The target is a putative HD phosphohydrolase family protein.

Target sequence: MRQMLAALATRGVLTPALALAVWGHDLVYDPRAADNEARSAEVFGAWLAAQGADPALREQVTALILATRHTDPPHTCEEALLVDADLSILGASTSAFDAYDRAIRQEYAHVPWPLYREGRRRVLEGFLERGILYHTPEFALLDVPARLNLRRALQKLH

Starting binder: MRRRRRERREKFMTILVKFILKLYSSGSSSSSSSSRSLAKDFYEELRSSGVHEFFTPEELLELLRMLLALASGEFSEDDEEFLESL

Co-folded model of the target and the binder:
């Protein structure tokens, strides 16, 4: 969460809409639900309305939260920045990525190793199979470090 | 305990959104001194509400840096000295 804000801020591209979208995009999480991003957008959008936020800002933030589904290519520059920031941990330093990878295992500590291993392999391979991992020039330098981190994480699953 | 954590998180979000909406309505032409005043007001509101207790000093500094970056688009040595004075 805070890593996305730092990634946007240090690159000089953080805006009020992006900041709101980052804080709102993980608001609703239910592992049984198929569309946590849509539920987060709905809940946070209604909450912004209650705070008196301008309708144009609410629409902008809602669209940004929905972009974190990663189901479609981003449609705007802000969407591309948010999507790239969401994946910026993949291109972090070796130590930061390895800590992130360990934290994922801890979150899924209740899942037996063989099931975790298979599910995690599919996720990591999915990232590596993408032709484009980062959409914006601001995040493009992360591509090589991210792919190295992903390959290293896959080797640990063997 | 869950009820208290949810109330604290909602209070943090209310304060955060209040200040982000202030930045949105004022546009991108804020001065460095008005940005620092806003960051100070945000910090003081977190303290008076008790919300600051959920954060390490480093996390609070990161939040303040984020707010200054939103307000001005830049972060300077003067901004760092200002944050140290808090």
């Amino acid at each position: 969460m805070r890593q996305m804000l730092a990634a946007l801020a240090t690159r000089g591209v953080l805006t009020p809409a992006l900041a709101l979208a980052v804080w709102g995009h993980d608001l609703v999480y239910d592992p049984r639900a198929a569309d946590n991003e849509a539920r987060s957008a709905e809940v946070f959008g209604a909450w912004l309305a209650a705070q008196g936020a301008d309708p144009a800002l609410r629409e902008q933030v809602t669209a940004l939260i929905l972009a974190t589904r990663h189901t479609d290519p981003p449609h705007t520059c802000e969407e591309a920045l948010l999507v790239d920031a969401d994946l910026s941990i993949l291109g972090a330093s070796t130590s930061a990525f390895d800590a992130y990878d360990r934290a994922i295992r801890q979150e899924y500590a209740h899942v037996p190793w063989p099931l975790y291993r298979e599910g995690r392999r599919r996720v990591l391979e999915g990232f590596l199979e993408r032709g484009i991992l980062y959409h914006t020039p601001e995040f493009a330098l992360l591509d090589v470090p991210a792919r190295l981190n992903l390959r290293r994480a896959l080797q640990k699953l063997h | 305990m869950r009820r208290r954590r949810r109330e604290r998180r909602e209070k943090f979000m209310t304060i955060l959104v209040k200040f982000i909406l202030k930045l949105y309505s004022s546009g991108s032409s804020s001065s460095s001194s008005s940005s620092r005043s806003l960051a100070k007001d945000f910090y003081e509101e977190l303290r008076s509400s008790g919300v600051h207790e959920f954060f390490t000093p480093e996390e609070l500094l990161e939040l303040l840096r984020m707010l200054l970056a939103l307000a001005s688009g830049e972060f300077s040595e003067d901004d760092e000295e200002f944050l140290e004075s808090l």

Nothing here is measured in a laboratory: every structure and every outcome is a computed prediction.

What happens with Phe12Met and Phe55Ile, given that the binder's Phe12 rests against target Trp23 while Phe55, in a loop, has no steady contact with the target?

Result: Predicted binding is essentially unchanged, and the starting binder remains the parent sequence. Met12 still meets Trp23, suggesting that a flexible hydrophobic chain can stand in for the ring.

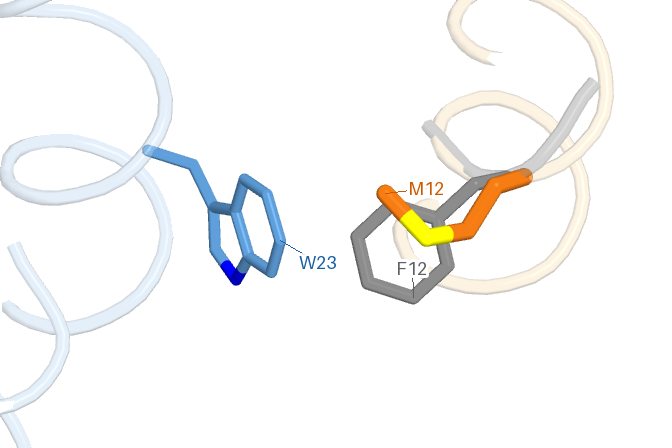
Phe12Met beside target Trp23, with the old side chain in gray, the new one in orange and target residues in blue. In every panel, a dashed line is a polar contact in that particular model; the discussion ignores those that don't recur across predictions.

The binder's Ile20, on helix 2, lies against target Pro16 and Leu20. How does Ile20Thr fare alongside the loop substitution Phe55Tyr?

Result: This variant is less likely to bind, by the model, and cannot be placed reliably on the target. Putting a polar hydroxyl against a nonpolar patch is the probable cost, though Phe55Tyr may contribute.

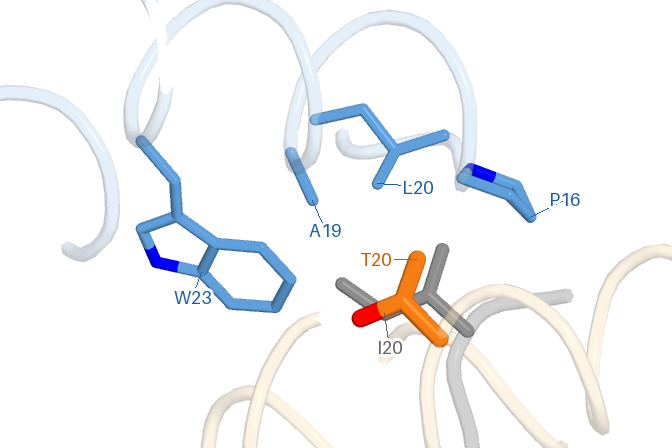
Ile20Thr with target Pro16, Ala19, Leu20 and Trp23.

What about Ile20Val at that same patch, with Leu16Tyr, Met66Ile and Ala69Lys? Binder Leu16 touches target Trp23, Met66 touches target Leu5, and Ala69 has no steady partner.

Result: Predicted binding is weaker, with no dependable bound arrangement. Valine may be too short or tyrosine too bulky, but the four effects cannot be separated.

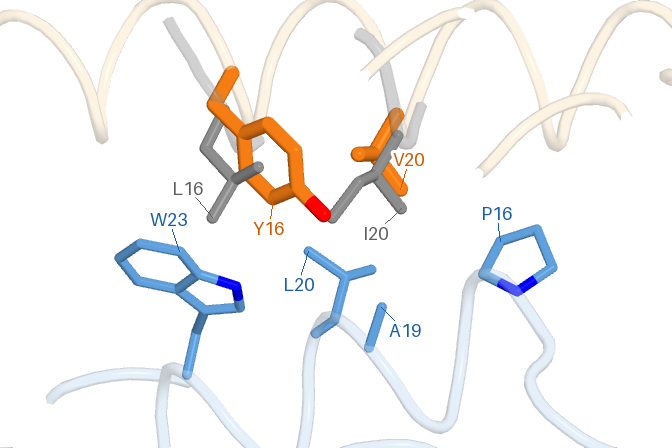
Ile20Val and Leu16Tyr with target Pro16, Ala19, Leu20 and Trp23.

On binder helix 2, Thr14 leans on target Trp47, and Val17 sits among target Leu20, Trp47 and Gln51. What do Thr14Asp and Val17Ile do?

Result: Predicted binding is much stronger, and this variant becomes the parent sequence. Asp14 hydrogen-bonds to Trp47 and Gln51, including a backbone hydrogen bond with the latter. Ile17 fits against target Phe44, Trp47, Leu48 and Gln51, and binder Glu10 now reaches Trp47. The carboxylate plausibly suits the NH groups of tryptophan and glutamine while isoleucine's extra carbon fills hydrophobic space, but the credit belongs to the pair.

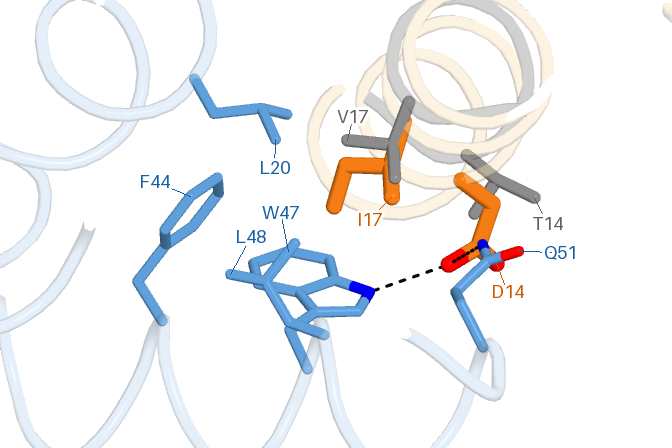
Val17Ile and Thr14Asp with target Leu20, Phe44, Trp47, Leu48 and Gln51.

How does the new parent sequence respond to Arg9Tyr, Glu10Met, Met66Leu and Leu70Ile? Its Arg9 hydrogen-bonds to the backbone of target Leu27, Glu10 and Met66 meet target Trp47 and Leu5 respectively, and Leu70 covers target Leu14, Thr15 and Pro16.

Result: The variant comes out about level in the prediction and is not kept. Tyr9 only grazes Leu27, Met10 and Leu66 retain the old partners, and Ile70 trades Thr15 for target Ala19. These positions seem tolerant, although gains and losses could be cancelling.

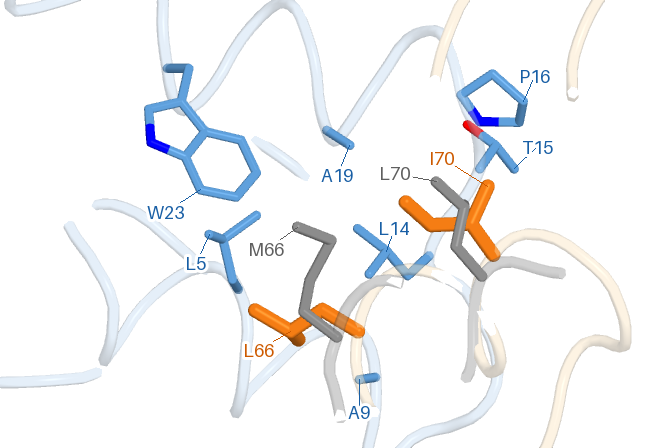
Leu70Ile and Met66Leu with target residues including Leu5, Leu14, Thr15, Pro16 and Ala19.

Binder Glu10 begins helix 2 against target Trp47, and Ala69 on helix 4 just brushes target Ala9. What follows from Glu10Pro with Ala69Ile?

Result: The pair is predicted to stabilize the complex, and both substitutions enter the parent sequence. Pro10 stays on Trp47, and Ile69 settles against Ala9. The binder also shifts, its Arg8 forming a salt bridge with target Asp26 and its Leu70 reaching target Ala19. Proline often suits the start of a helix, and isoleucine reaches farther than alanine, so either could help.

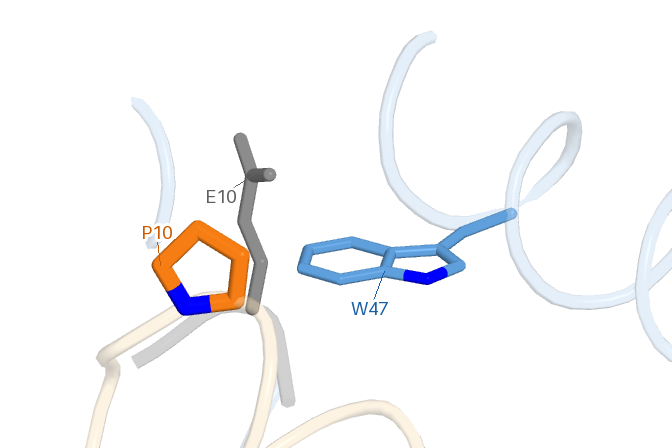
Glu10Pro beside target Trp47.

What if Phe12Asn, Asp14Asn, Ile20Tyr and Glu62Gln come together? In the parent sequence, Phe12 touches target Trp23, Asp14 bonds to target Trp47 and Gln51, Ile20 meets target Pro16 and Leu20, and Glu62 forms a salt bridge with target Arg2.

Result: Predicted binding is sharply reduced, and no trustworthy placement emerges. Tyrosine may crowd the hydrophobic patch, while the other substitutions remove an aromatic surface and charges used at the interface.

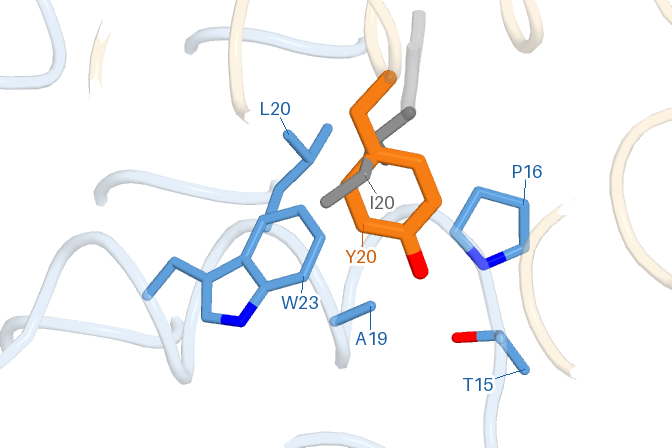
Ile20Tyr with target Thr15, Pro16, Ala19, Leu20 and Trp23.

At this stage, neither Arg9 nor Leu68 of the binder holds a steady contact with the target. What comes of Arg9Phe and Leu68Ile?

Result: Predicted binding is about the same, so the parent sequence stands. Phe9 gains contact with target Leu27, but binder Arg8 loses its salt bridge to target Asp26, possibly an even trade.

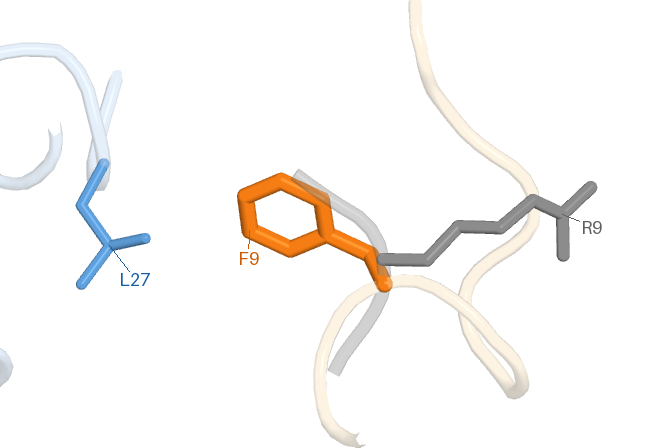
Arg9Phe beside target Leu27.

And what of Arg5Glu, Ser30Leu, Arg65Gln and Leu68Ile, all at binder positions without a steady partner on the target?

Result: This variant comes out ahead in the prediction, and all four substitutions are carried forward. Gln65 lightly touches target Met1, the others still make no lasting contact, and the salt bridge from binder Arg8 to target Asp26 disappears. The contacts do not explain the gain.

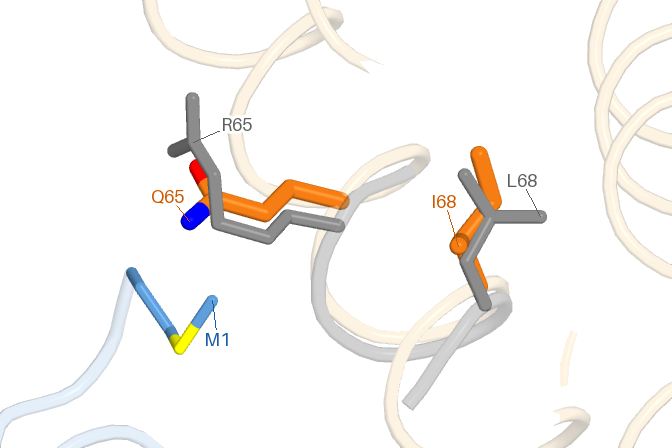
Arg65Gln and Leu68Ile with target Met1.

Binder Asp14 hydrogen-bonds to target Trp47 and Gln51, while Ile17 contacts both of those as well as target Phe44 and Leu48. What do Asp14His and Ile17Val do?

Result: The variant is far less likely to bind, by the model. His14 only skims Trp47 and Gln51, and Val17 is left against target Leu20 and Trp47. This supports the importance of the aspartate and isoleucine pair, again without separating their contributions.

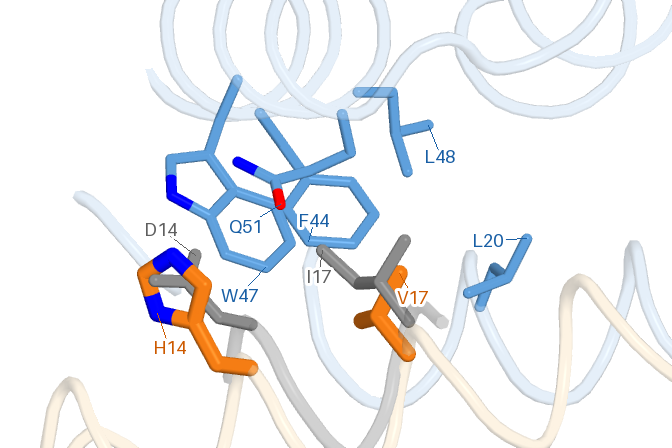
Ile17Val and Asp14His with target Leu20, Phe44, Trp47, Leu48 and Gln51.

How do Glu7Tyr and Leu16Ile fare, when binder Glu7 forms a salt bridge with target Arg2 and Leu16 rests on target Trp23?

Result: Predicted binding is reduced. Tyr7 lies against target Met1 and Arg2 and makes a backbone hydrogen bond with Trp23, which Ile16 also touches. The new contacts may not repay the lost charge pairing, or the β-branched isoleucine may suit this helical position less well.

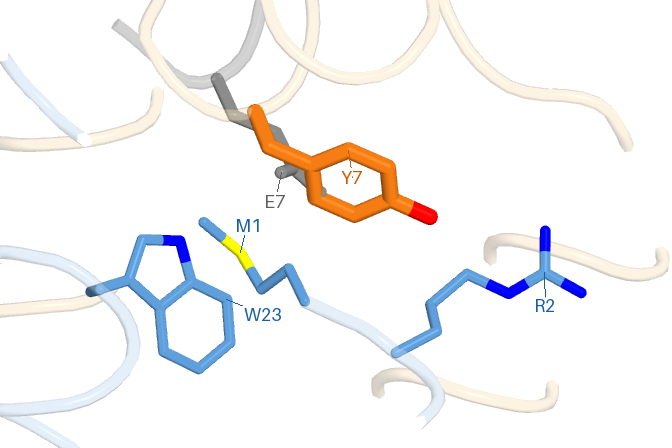
Glu7Tyr with target Met1, Arg2 and Trp23.

The binder's Ser34, on helix 3, and Ser72, on helix 4, make no lasting contact with the target. What is the effect of Ser34Glu with Ser72Asn?

Result: Predicted binding is effectively unchanged, and neither is adopted. The new side chains do not engage the target either, which probably accounts for the tie.

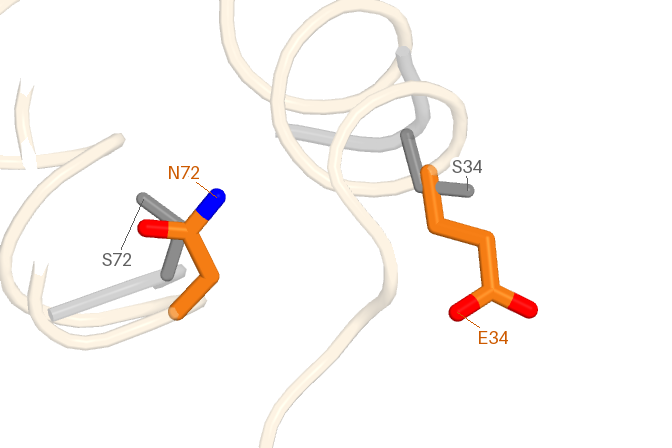
Ser34Glu and Ser72Asn, with no target residue near enough to draw.

What happens with Pro10Asp, Met13Ala, Ile20Arg and Tyr24Arg along binder helix 2? Pro10 touches target Trp47, Met13 spans target Trp23, Phe44 and Trp47, Ile20 meets target Pro16 and Leu20, and Tyr24 covers target Pro16 and Leu57.

Result: The set is predicted to destabilize the complex severely, leaving the binder's position uncertain. Charged groups and a small alanine are presumably poor replacements for side chains that cover a hydrophobic surface.

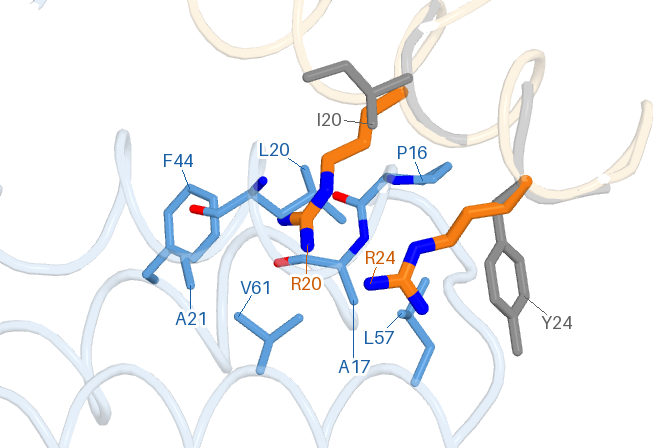
Ile20Arg and Tyr24Arg, laid onto the parent sequence's pose, with target residues including Pro16, Leu20, Phe44 and Leu57.

What about Arg2Glu, Ile17Met, Glu62Met and Met66Phe? Binder Arg2 grazes target Glu107, and Ile17 sits among target Phe44, Trp47, Leu48 and Gln51. Binder Glu62 now touches target Met1 and hydrogen-bonds to its backbone, while Met66 rests on target Trp23.

Result: The variant falls far behind in the prediction, with no reliable bound structure. Methionine and phenylalanine remain hydrophobic, so a poor fit in shape may matter, as may the lost hydrogen bond or the reversed charge.

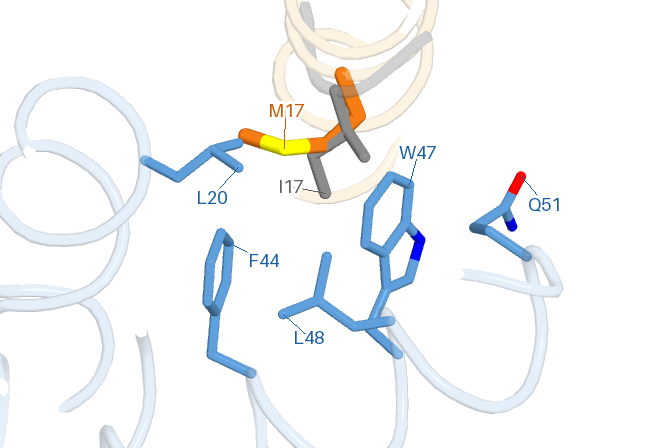
Ile17Met with target Leu20, Phe44, Trp47, Leu48 and Gln51.

In the binder, Arg3 brushes target Met1, while Pro10, Met13 and Leu16 together cover target Trp47, Phe44 and Trp23. What follows from Arg3Glu, Pro10Lys, Met13Pro and Leu16Met?

Result: Predicted binding is much weaker. Glu3 and Lys10 have no steady partners, Pro13 retains only Trp47, and Met16 stays on Trp23. Binder Arg4 and Arg8 also lose their bonds to target Asp26. Proline at position 13 covers less of the aromatic surface and, lying farther into the helix than position 10, may distort it, though its effect is not isolated.

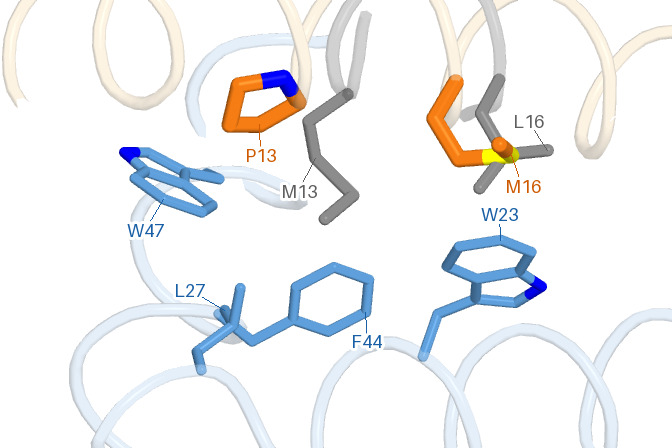
Met13Pro and Leu16Met with target Trp23, Leu27, Phe44 and Trp47.

How do Ser35Ala in binder helix 3 and Thr56Ser in a loop fare, given that neither original residue steadily contacts the target?

Result: By the model, the variant is about as likely to bind as the parent sequence, which is retained. Both new residues stay out of the interface, the likely reason so little changes.

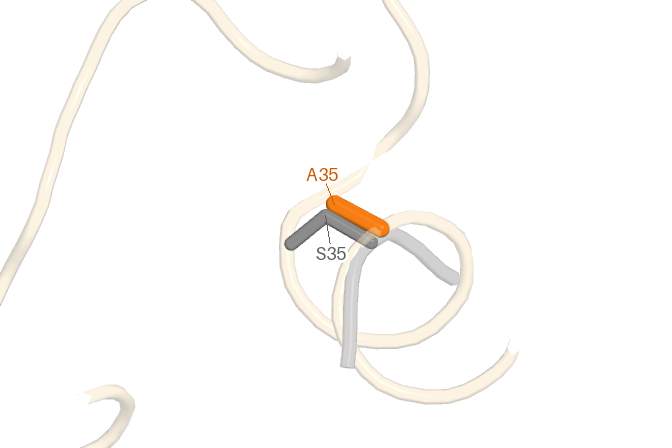
Ser35Ala, with no target residue close enough to show.

The best design overall, predicted to bind far better than the start, carries Arg5Glu, Glu10Pro, Thr14Asp, Val17Ile, Ser30Leu, Arg65Gln, Leu68Ile and Ala69Ile.

Final binder: MRRRERERRPKFMDILIKFILKLYSSGSSLSSSSSRSLAKDFYEELRSSGVHEFFTPEELLELLQMLIILASGEFSEDDEEFLESL

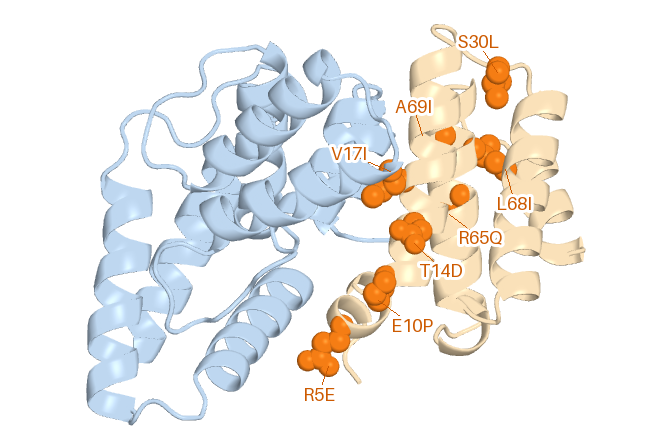
The whole final complex, with the target in pale blue, the binder in pale orange and side chains that differ from the start as orange spheres.

What, then, does this target want from a binder? The predictions favor a hydrophobic face on helix 2: Pro10, Met13 and Leu16 over target Trp23, Phe44 and Trp47, Ile17 reaching target Phe44 and Leu48, and Ile20 and Tyr24 around target Pro16. Alongside Ile17, they favor aspartate at position 14, able to accept hydrogen bonds from target Trp47 and Gln51.

Helix 4 extends the modelled nonpolar surface, with Leu63 and Met66 on target Trp23, Ile69 on target Ala9, and Leu70 on target Leu14 through Pro16. Helix 1 supplies complementary charges, pairing Arg4 with target Asp26 and Glu7 with target Arg2.

The predictions disfavor variants that make position 20 polar, charged, shorter or bulkier, replace Leu16, change Met13 to alanine or proline, or disturb the Asp14 and Ile17 pair. Because every variant combines substitutions, these preferences are firmer for the groups than for any single residue.